The target is a bacterial CRISPR-associated protein.

Target sequence: MKRHLNTLFVTTQGAYLAKEGETVVVKVEGEVKLTIPVHTLGGIVCFGQVSCSPYLMGFCAEKEVAISFLTETGDFLAKVQGPVSGNVLLRREQYRS

Starting nanobody (VHH), numbered sequentially along the chain: QVQLVESGGGLVQAGGSLRLSCAASGSSGIIIVMGWYRQAPGKQREVVATSLVGDTPYYADSVKGRFTISRDNDKNTVDLQMNNLKPEDTADYYCRAVRLLYGADVEEYWGQGTQVTVSS

Structure prediction before any mutation:
């Protein structure tokens, strides 16, 4: 049975999410405003002008904590998640080398 | 699945007020956004006001100070109080909701719309 984990909602404009150890830290104007262990999260939802470090994205993906980005009015923009296992035909993007 | 039902539209004279209400039913899980959009004849649908979970509402510039969105998370309802109405507020008004799914996926839902007509 999957435990019901908390979702972190980030609505503060200008917030920056970074990895520190096994935590997500939320920084605003360079100051840490919130620190949460990633293992307590089921997901992260960011609204508007919120950014996220690639290292946090990678760590969250490894821990199966997806990150969704929406506009300040709640329109979906993008989602970051871990690799899709199995058949990859539907998700193929290729560069010729 | 979520169903949205709007009410409160109608005909009103300029300077008047209306209150729109929208109720979400059938939801399992968390509705993270509820809001109001409008579409006037010949125009694209535009945001009017939105209420995010646990945060300050967003308002389009054209309605700031005149419209107030309020949300009741226990009843999954969102209301739009529209004061000092102007003819340019004439439109179909639509309720919108965004549901949080497992894995931080989101799913949006729209109501059928309610007509607001503001006569000069």
């Amino acid at each position: 049975m999957k435990r019901h984990l908390n979702t972190l909602f980030v609505t503060t404009q200008g917030a920056y999410l970074a990895k520190e150890g096994e935590t997500v830290v939320v920084k605003v104007e360079g100051e840490v405003k919130l620190t949460i262990p990633v293992h307590t999260l089921g997901g992260i939802v960011c609204f508007g002008q919120v950014s996220c470090s690639p290292y946090l994205m990678g760590f969250c993906a490894e821990k199966e904590v997806a990150i969704s980005f929406l506009t300040e009015t709640g329109d979906f923009l993008a989602k970051v998640q871990g690799p899709v296992s199995g058949n990859v035909l539907l998700r193929r993007e290729q560069y010729r080398s | 699945q979520v169903q949205l039902v709007e009410s409160g539209g109608g005909l009103v004279q300029a300077g008047g007020s209306l209150r729109l209400s929208c109720a979400a039913s059938g939801s399992s899980g968390i509705i993270i956004v509820m809001g109001w959009y409008r579409q006037a004849p010949g125009k694209q649908r535009e945001v009017v006001a939105t209420s995010l979970v646990g945060d300050t509402p967003y308002y389009a510039d054209s309605v700031k100070g005149r419209f107030t969105i309020s949300r009741d998370n226990d009843k999954n309802t969102v209301d739009l109080q529209m004061n000092n109405l102007k003819p340019e507020d004439t439109a179909d008004y639509y309720c919108r909701a965004v549901r949080l799914l497992y894995g931080a996926d989101v799913e949006e839902y729209w109501g059928q719309g309610t007509q607001v007509t503001v006569s000069s």

All structures here are modeled, so every effect on binding is a prediction rather than a measurement.

The first round makes the substitution L52W in the binder's CDR2, and it scores below the starting design, which remains the baseline. Leu52 rests against target Phe47. Tryptophan keeps that contact and reaches target Thr11, but binder Asp55 loses its packing there. The indole may compete with a neighbor for the same small patch.

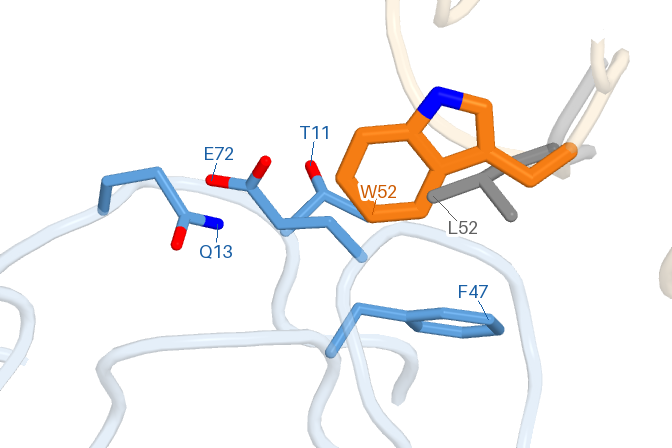
L52W, with the old side chain in gray, the new one in orange, and target Thr11, Gln13, Phe47 and Glu72 in blue. Dashes in these pictures mark polar contacts in a single prediction; the text goes by what most predictions agree on, which may be fewer bonds.

Round 2 tries Y58Q, also in CDR2, and predicted binding is about the same. Tyrosine lies against target Thr73, whereas glutamine only grazes target Glu72, suggesting that the ring's contact contributes little. The baseline keeps Tyr58.

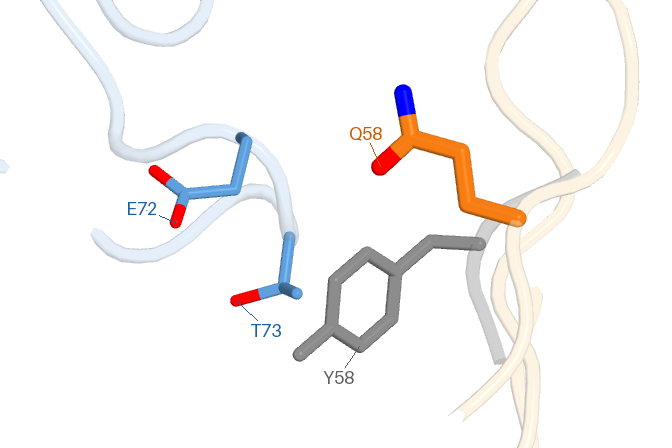
Y58Q beside target Glu72 and Thr73.

Round 3 pairs CDR1 and CDR3 substitutions in I32E/D105S, which underperforms badly in silico. In the baseline, Ile32 sits against target Phe9 and Asp105 forms a salt bridge with target Lys79. The variant cannot be placed reliably on the target, so its contacts are unknown. A charge beside the aromatic ring, the removal of the acid facing Lys79, or both could be responsible.

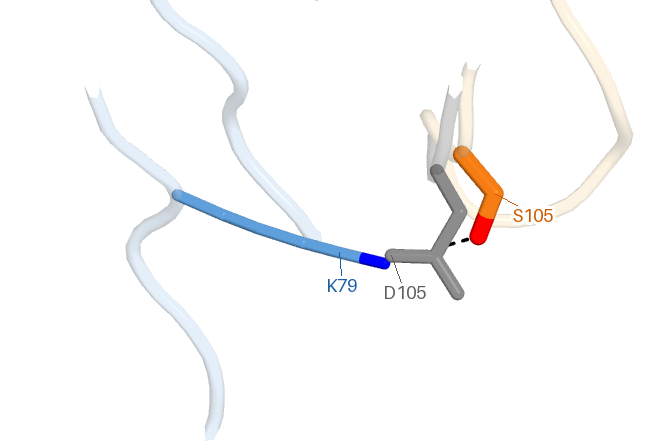
D105S beside target Lys79.

With Y58A/D105E in round 4, predicted binding is weaker. Binder Ala58 gives up the contact with target Thr73, while Glu105 preserves both the packing and the salt bridge with target Lys79. Alanine may remove more than glutamine did, or the longer acid may fit less comfortably; this pair does not separate the two.

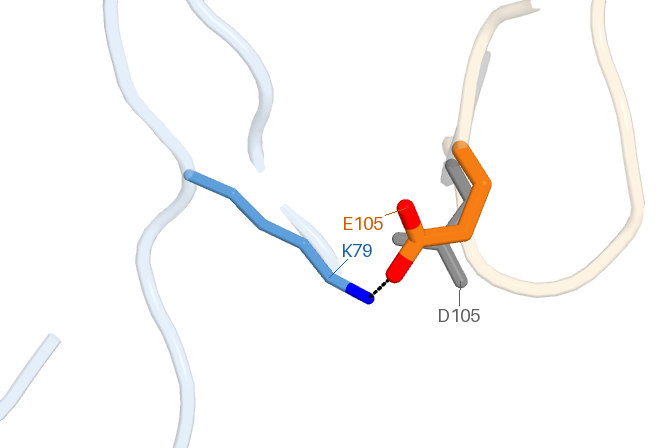
D105E beside target Lys79.

Round 5 tests L52F, which scores far below the baseline. Where leucine meets target Phe47, the phenylalanine variant yields no trustworthy binding arrangement to inspect. The site may suit a branched aliphatic side chain better than a flat ring, although size alone cannot explain why the larger tryptophan costs less.

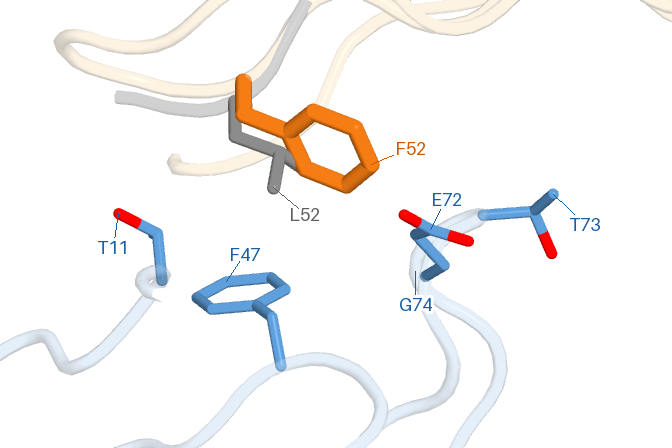
L52F among target Thr11, Phe47, Glu72, Thr73 and Gly74.

In round 6, V53I/G103D outperforms the starting design in silico and becomes the baseline. Binder Ile53 touches target Phe9 as valine did, and Asp103 retains glycine's backbone hydrogen bond to target Lys79. Binder Leu52 also takes over from Asp55 in packing against target Thr11. Isoleucine may cover the Phe9 ring more fully, but the contacts change little and neither substitution is tested alone.

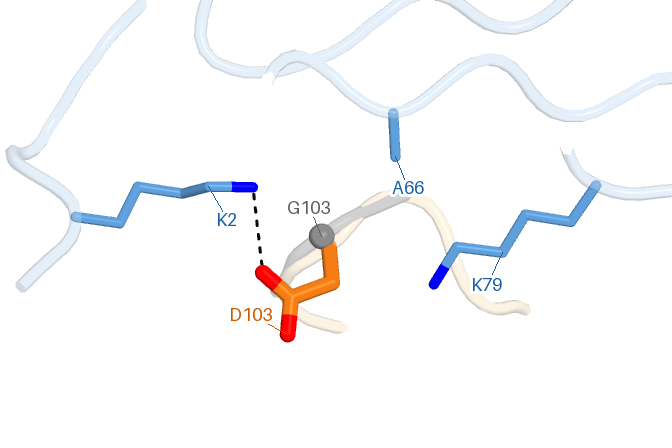
G103D near target Lys2, Ala66 and Lys79.

Round 7 introduces D103Y/V106P in CDR3, and predicted binding weakens. Tyr103 lies against target Asn6 and Gly42, and its backbone hydrogen bond moves from target Lys79 to Thr7. Pro106 keeps valine's contact with target Phe76 but loses Leu70, and binder Asp105 stops packing against Lys79. The loop appears to settle differently, perhaps because of tyrosine's bulk or proline's restricted backbone.

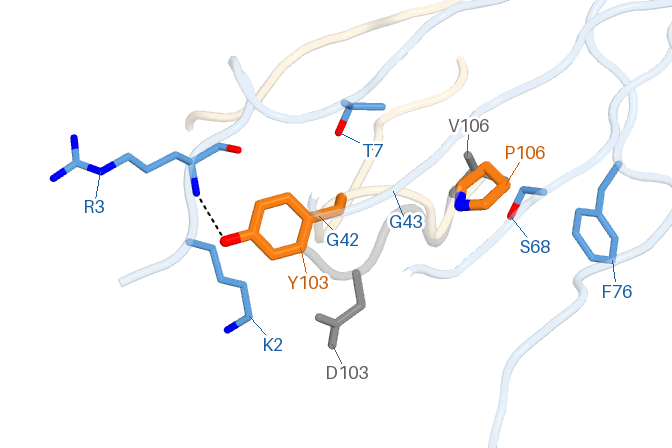
D103Y/V106P near target Thr7, Gly42, Ser68 and Phe76, with the old binder superimposed on the new pose.

D103G/A104F, in round 8, scores above the baseline and is carried forward along with Ile53. The restored Gly103 keeps the backbone hydrogen bond to target Lys79. Where Ala104 packed only against target Ala66, Phe104 spreads across Thr7, Gly42, Gly43, Val45 and Ala66, still holding its backbone hydrogen bond to target Ser68. Covering this surface with a ring is a plausible source of the gain, though the return to glycine may also contribute.

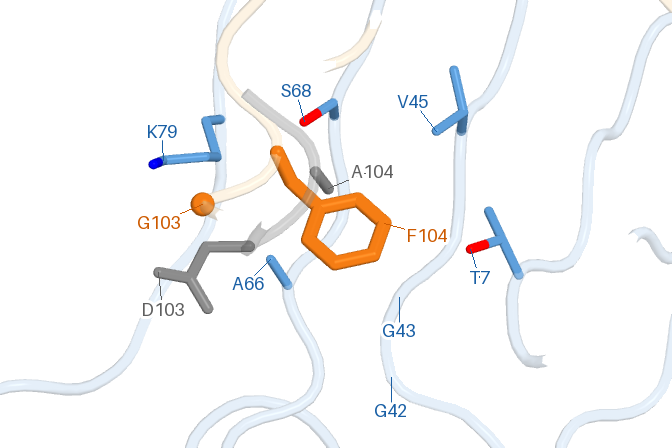
D103G/A104F among target Thr7, Gly42, Gly43, Val45, Ala66, Ser68 and Lys79.

Round 9 makes R96M/F104Y, and predicted binding is far weaker. Binder Arg96 hydrogen bonds to the backbone of target Thr73 and Gly74 and forms a salt bridge with Asp75; methionine loses all of this and merely brushes target Leu5. The binder shifts, and Tyr104 ends up against target Thr11, away from the patch phenylalanine covered. Losing the arginine anchor or adding a hydroxyl to a closely packed ring could each drive the move.

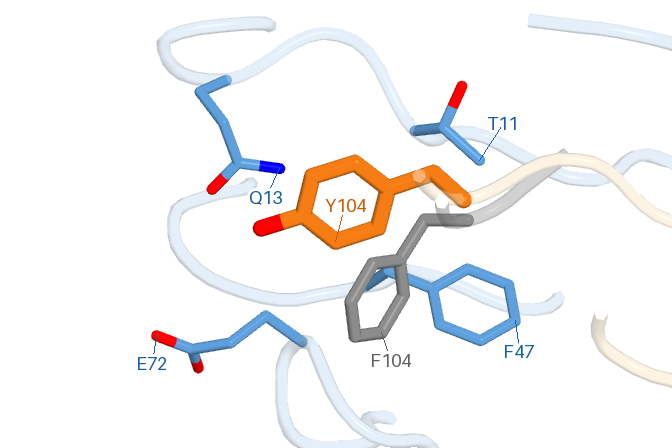
F104Y near target Thr11, Gln13, Phe47 and Glu72, with the old binder overlaid on the new pose.

In round 10, L52Y underperforms the baseline in silico. Tyrosine touches target Thr11 and Phe47 just as leucine does, but binder Thr56 loses a hydrogen bond to Thr11 and binder Val106 loses contact with target Leu70. As with the other aromatics here, the ring seems hard to accommodate without disturbing the surrounding interface.

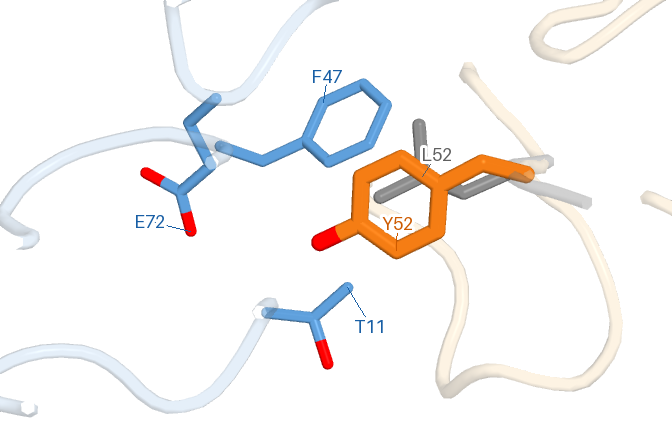
L52Y near target Thr11, Phe47 and Glu72, with the old binder superimposed on the new pose.

Round 11 places G54D in CDR2, and predicted binding is stronger, making this the new baseline. Glycine scarcely reaches target Lys2. Aspartate packs against target Lys2 and Thr11 and hydrogen bonds to Thr11 and the backbone of Met1, while binder Thr56 gives up its own bond to Thr11. A short carboxylate is a good acceptor for these donors, and the new bonds apparently outweigh the lost one.

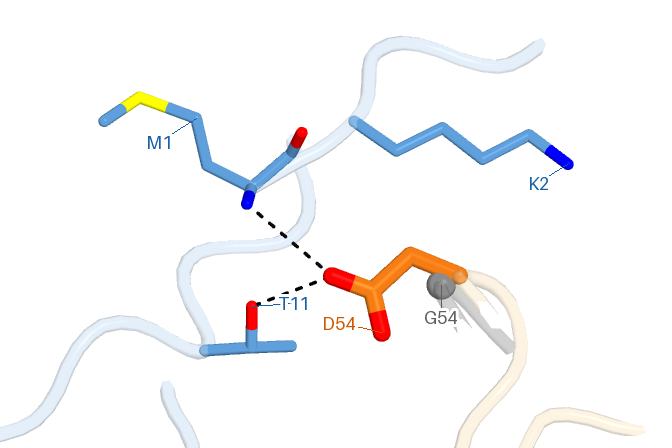
G54D beside target Met1, Lys2 and Thr11.

Round 12 enlarges two valines with V33I/V106L and scores far below the baseline. Ile33 keeps target Phe47 and adds Gly74, while Leu106 retains target Leu70 and Phe76. The losses appear elsewhere: binder Leu100 leaves target Val45, and binder Phe104 loses its backbone hydrogen bond to target Ser68. Extra bulk at either position may prevent CDR3 from seating closely.

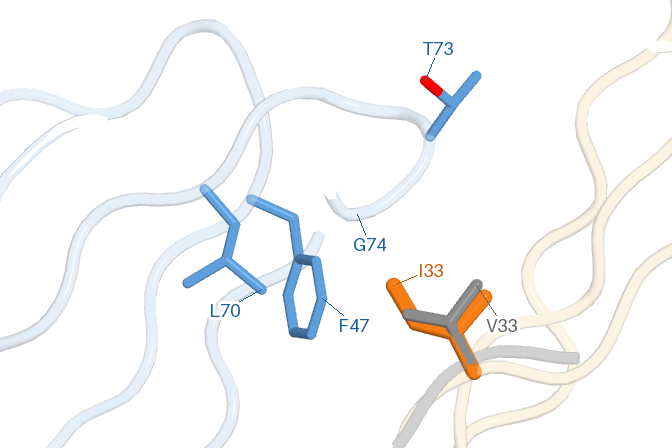
V33I among target Phe47, Leu70, Thr73 and Gly74.

For I30K/L52K in round 13, predicted binding is weaker. Lys30 loses isoleucine's contact with target His4 and only skims Thr7 and Phe9. Lys52 maintains leucine's contacts and adds a hydrogen bond to the backbone of target Glu72, but binder Asp54 loses its packing with target Lys2 and its bond to Thr11. The new bonding seems not to repay these losses, and either lysine could be at fault.

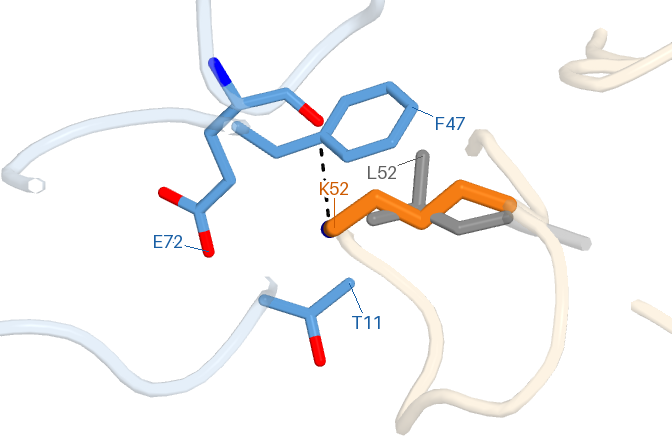
L52K beside target Thr11, Phe47 and Glu72.

Round 14 tries D54T, which scores below the baseline. Threonine still lies against target Lys2 and Thr11 and hydrogen bonds to Thr11, but the bond to the Met1 backbone disappears. Binder Val106 also loses target Leu70. Together with the glycine comparison, this suggests that aspartate's charge or its reach to the target's N-terminus matters beyond simply filling space.

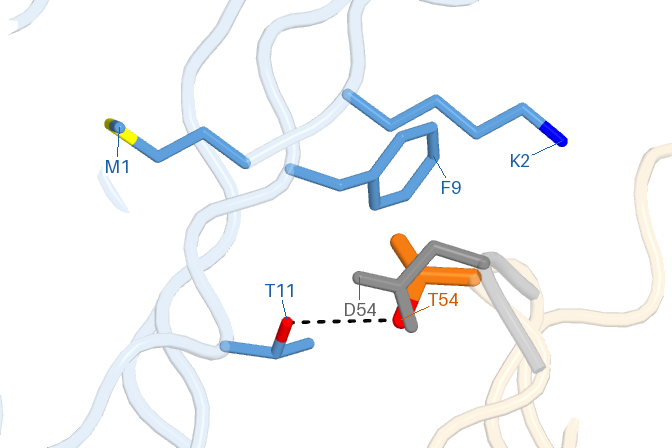
D54T near target Met1, Lys2, Phe9 and Thr11.

L52N/V98S follows in round 15 and underperforms by a wide margin in silico. Asn52 stays against target Phe47 but loses Thr11. Ser98 forms a hydrogen bond to the backbone of target Gly74, which valine hardly reached. A polar amide against an aromatic surface may be costly to strip of water, though replacing Val98 could also unsettle CDR3.

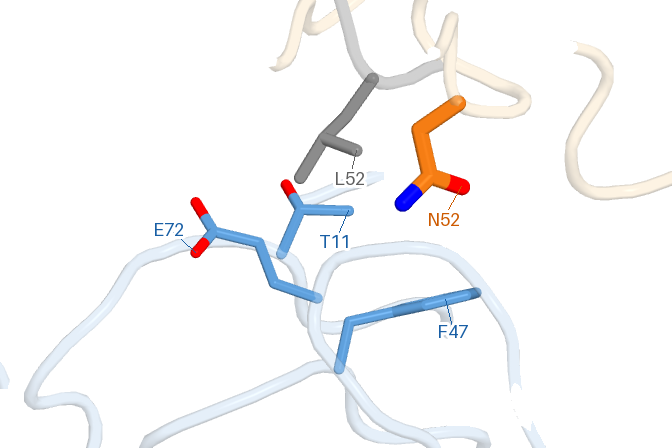
L52N beside target Thr11, Phe47 and Glu72.

Round 16 combines T50S/D105N and scores about level with the baseline, so neither is kept. Ser50 retains only a trace of threonine's contact with target Thr73, and Asn105 replaces the salt bridge to target Lys79 with a hydrogen bond. Unless the two effects cancel, a neutral polar partner appears sufficient for this lysine.

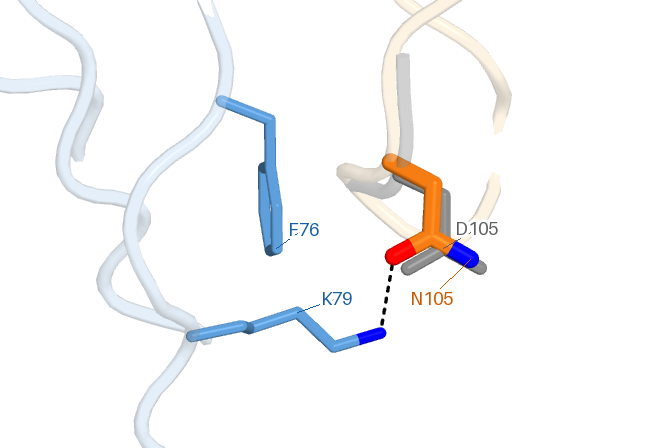
D105N near target Phe76 and Lys79.

With R96Y in round 17, predicted binding is weaker. Tyrosine hydrogen bonds to target Asp75, but loses arginine's salt bridge and its bonds to the backbone of target Thr73 and Gly74. A lone hydroxyl is probably a poor replacement for a charged group that donates hydrogen bonds in several directions.

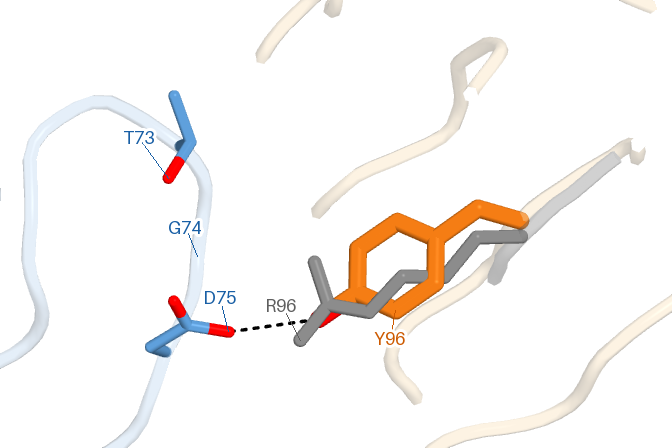
R96Y beside target Thr73, Gly74 and Asp75.

Round 18 tests R96N, which also underperforms in silico. Asparagine makes no consistent contact with the target and is presumably too short to reach the loop that arginine engages. Both single substitutions at this position point to a need for length and positive charge together.

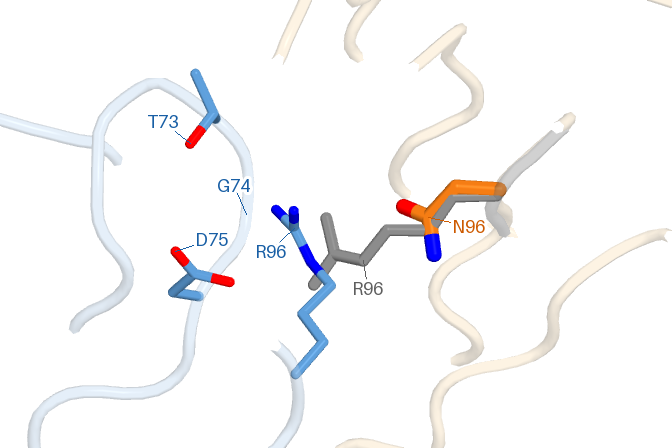
R96N near target Thr73, Gly74 and Asp75.

In round 19, V33A leaves predicted binding essentially unchanged, and the baseline keeps valine. Alanine gives up the contact with target Phe47 and only brushes Thr73. That contact seems dispensable, perhaps because binder Ile32 and Leu52 also cover Phe47 in the baseline.

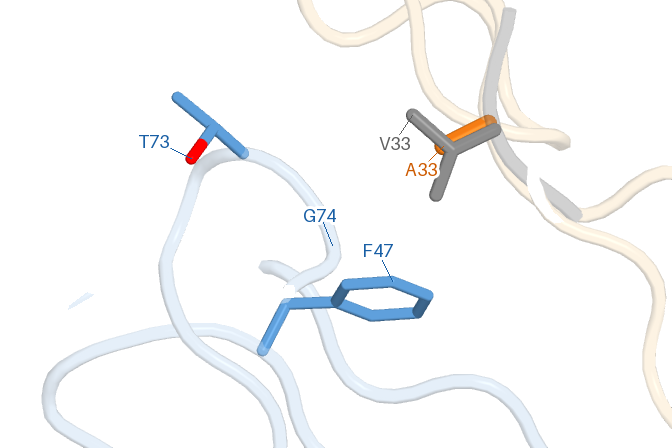
V33A near target Phe47, Thr73 and Gly74.

The best design overall is the baseline established in round 11, carrying V53I/G54D/A104F. It scores far above the starting nanobody, and its interface is modeled with confidence.

Final sequence: QVQLVESGGGLVQAGGSLRLSCAASGSSGIIIVMGWYRQAPGKQREVVATSLIDDTPYYADSVKGRFTISRDNDKNTVDLQMNNLKPEDTADYYCRAVRLLYGFDVEEYWGQGTQVTVSS

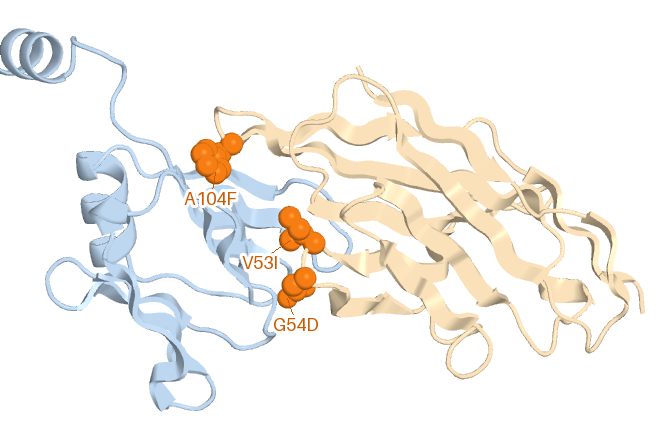
The final complex, with the target in pale blue, the binder in pale orange, and the side chains of V53I/G54D/A104F as orange spheres.

The predictions favor a binder that covers the target's strands with closely fitted hydrophobic side chains and holds the neighboring loops with specific polar groups. Binder Ile32, Leu52, Ile53 and Leu100 cover the surface around target Phe9 and Phe47. Binder Phe104 spans the patch around target Val45 and Ala66, while Val106 meets target Leu70 and Phe76. The backbone at binder positions 103 and 104 should stay close enough to bond to target Lys79 and Ser68. Ile53 and Phe104 each arrive in a paired substitution, so their individual contributions remain inferred.

The best-supported polar choices are aspartate at binder position 54, facing target Met1, Lys2 and Thr11, and arginine at 96, facing target Thr73 through Asp75. There is more latitude in the binder elsewhere: Gln58, Ala33, and Ser50 together with Asn105 make little predicted difference.

The predictions disfavor aromatics at binder position 52, where leucine scores above every alternative tried, and replacements for Arg96. With less certainty, because they occur only in pairs, they also disfavor charges at binder positions 30 and 32, polar residues at 52, tyrosine at 103 or 104, proline at 106, and added bulk at 33 and 106. Against this target, a new local contact is worth judging alongside what the rest of the interface loses.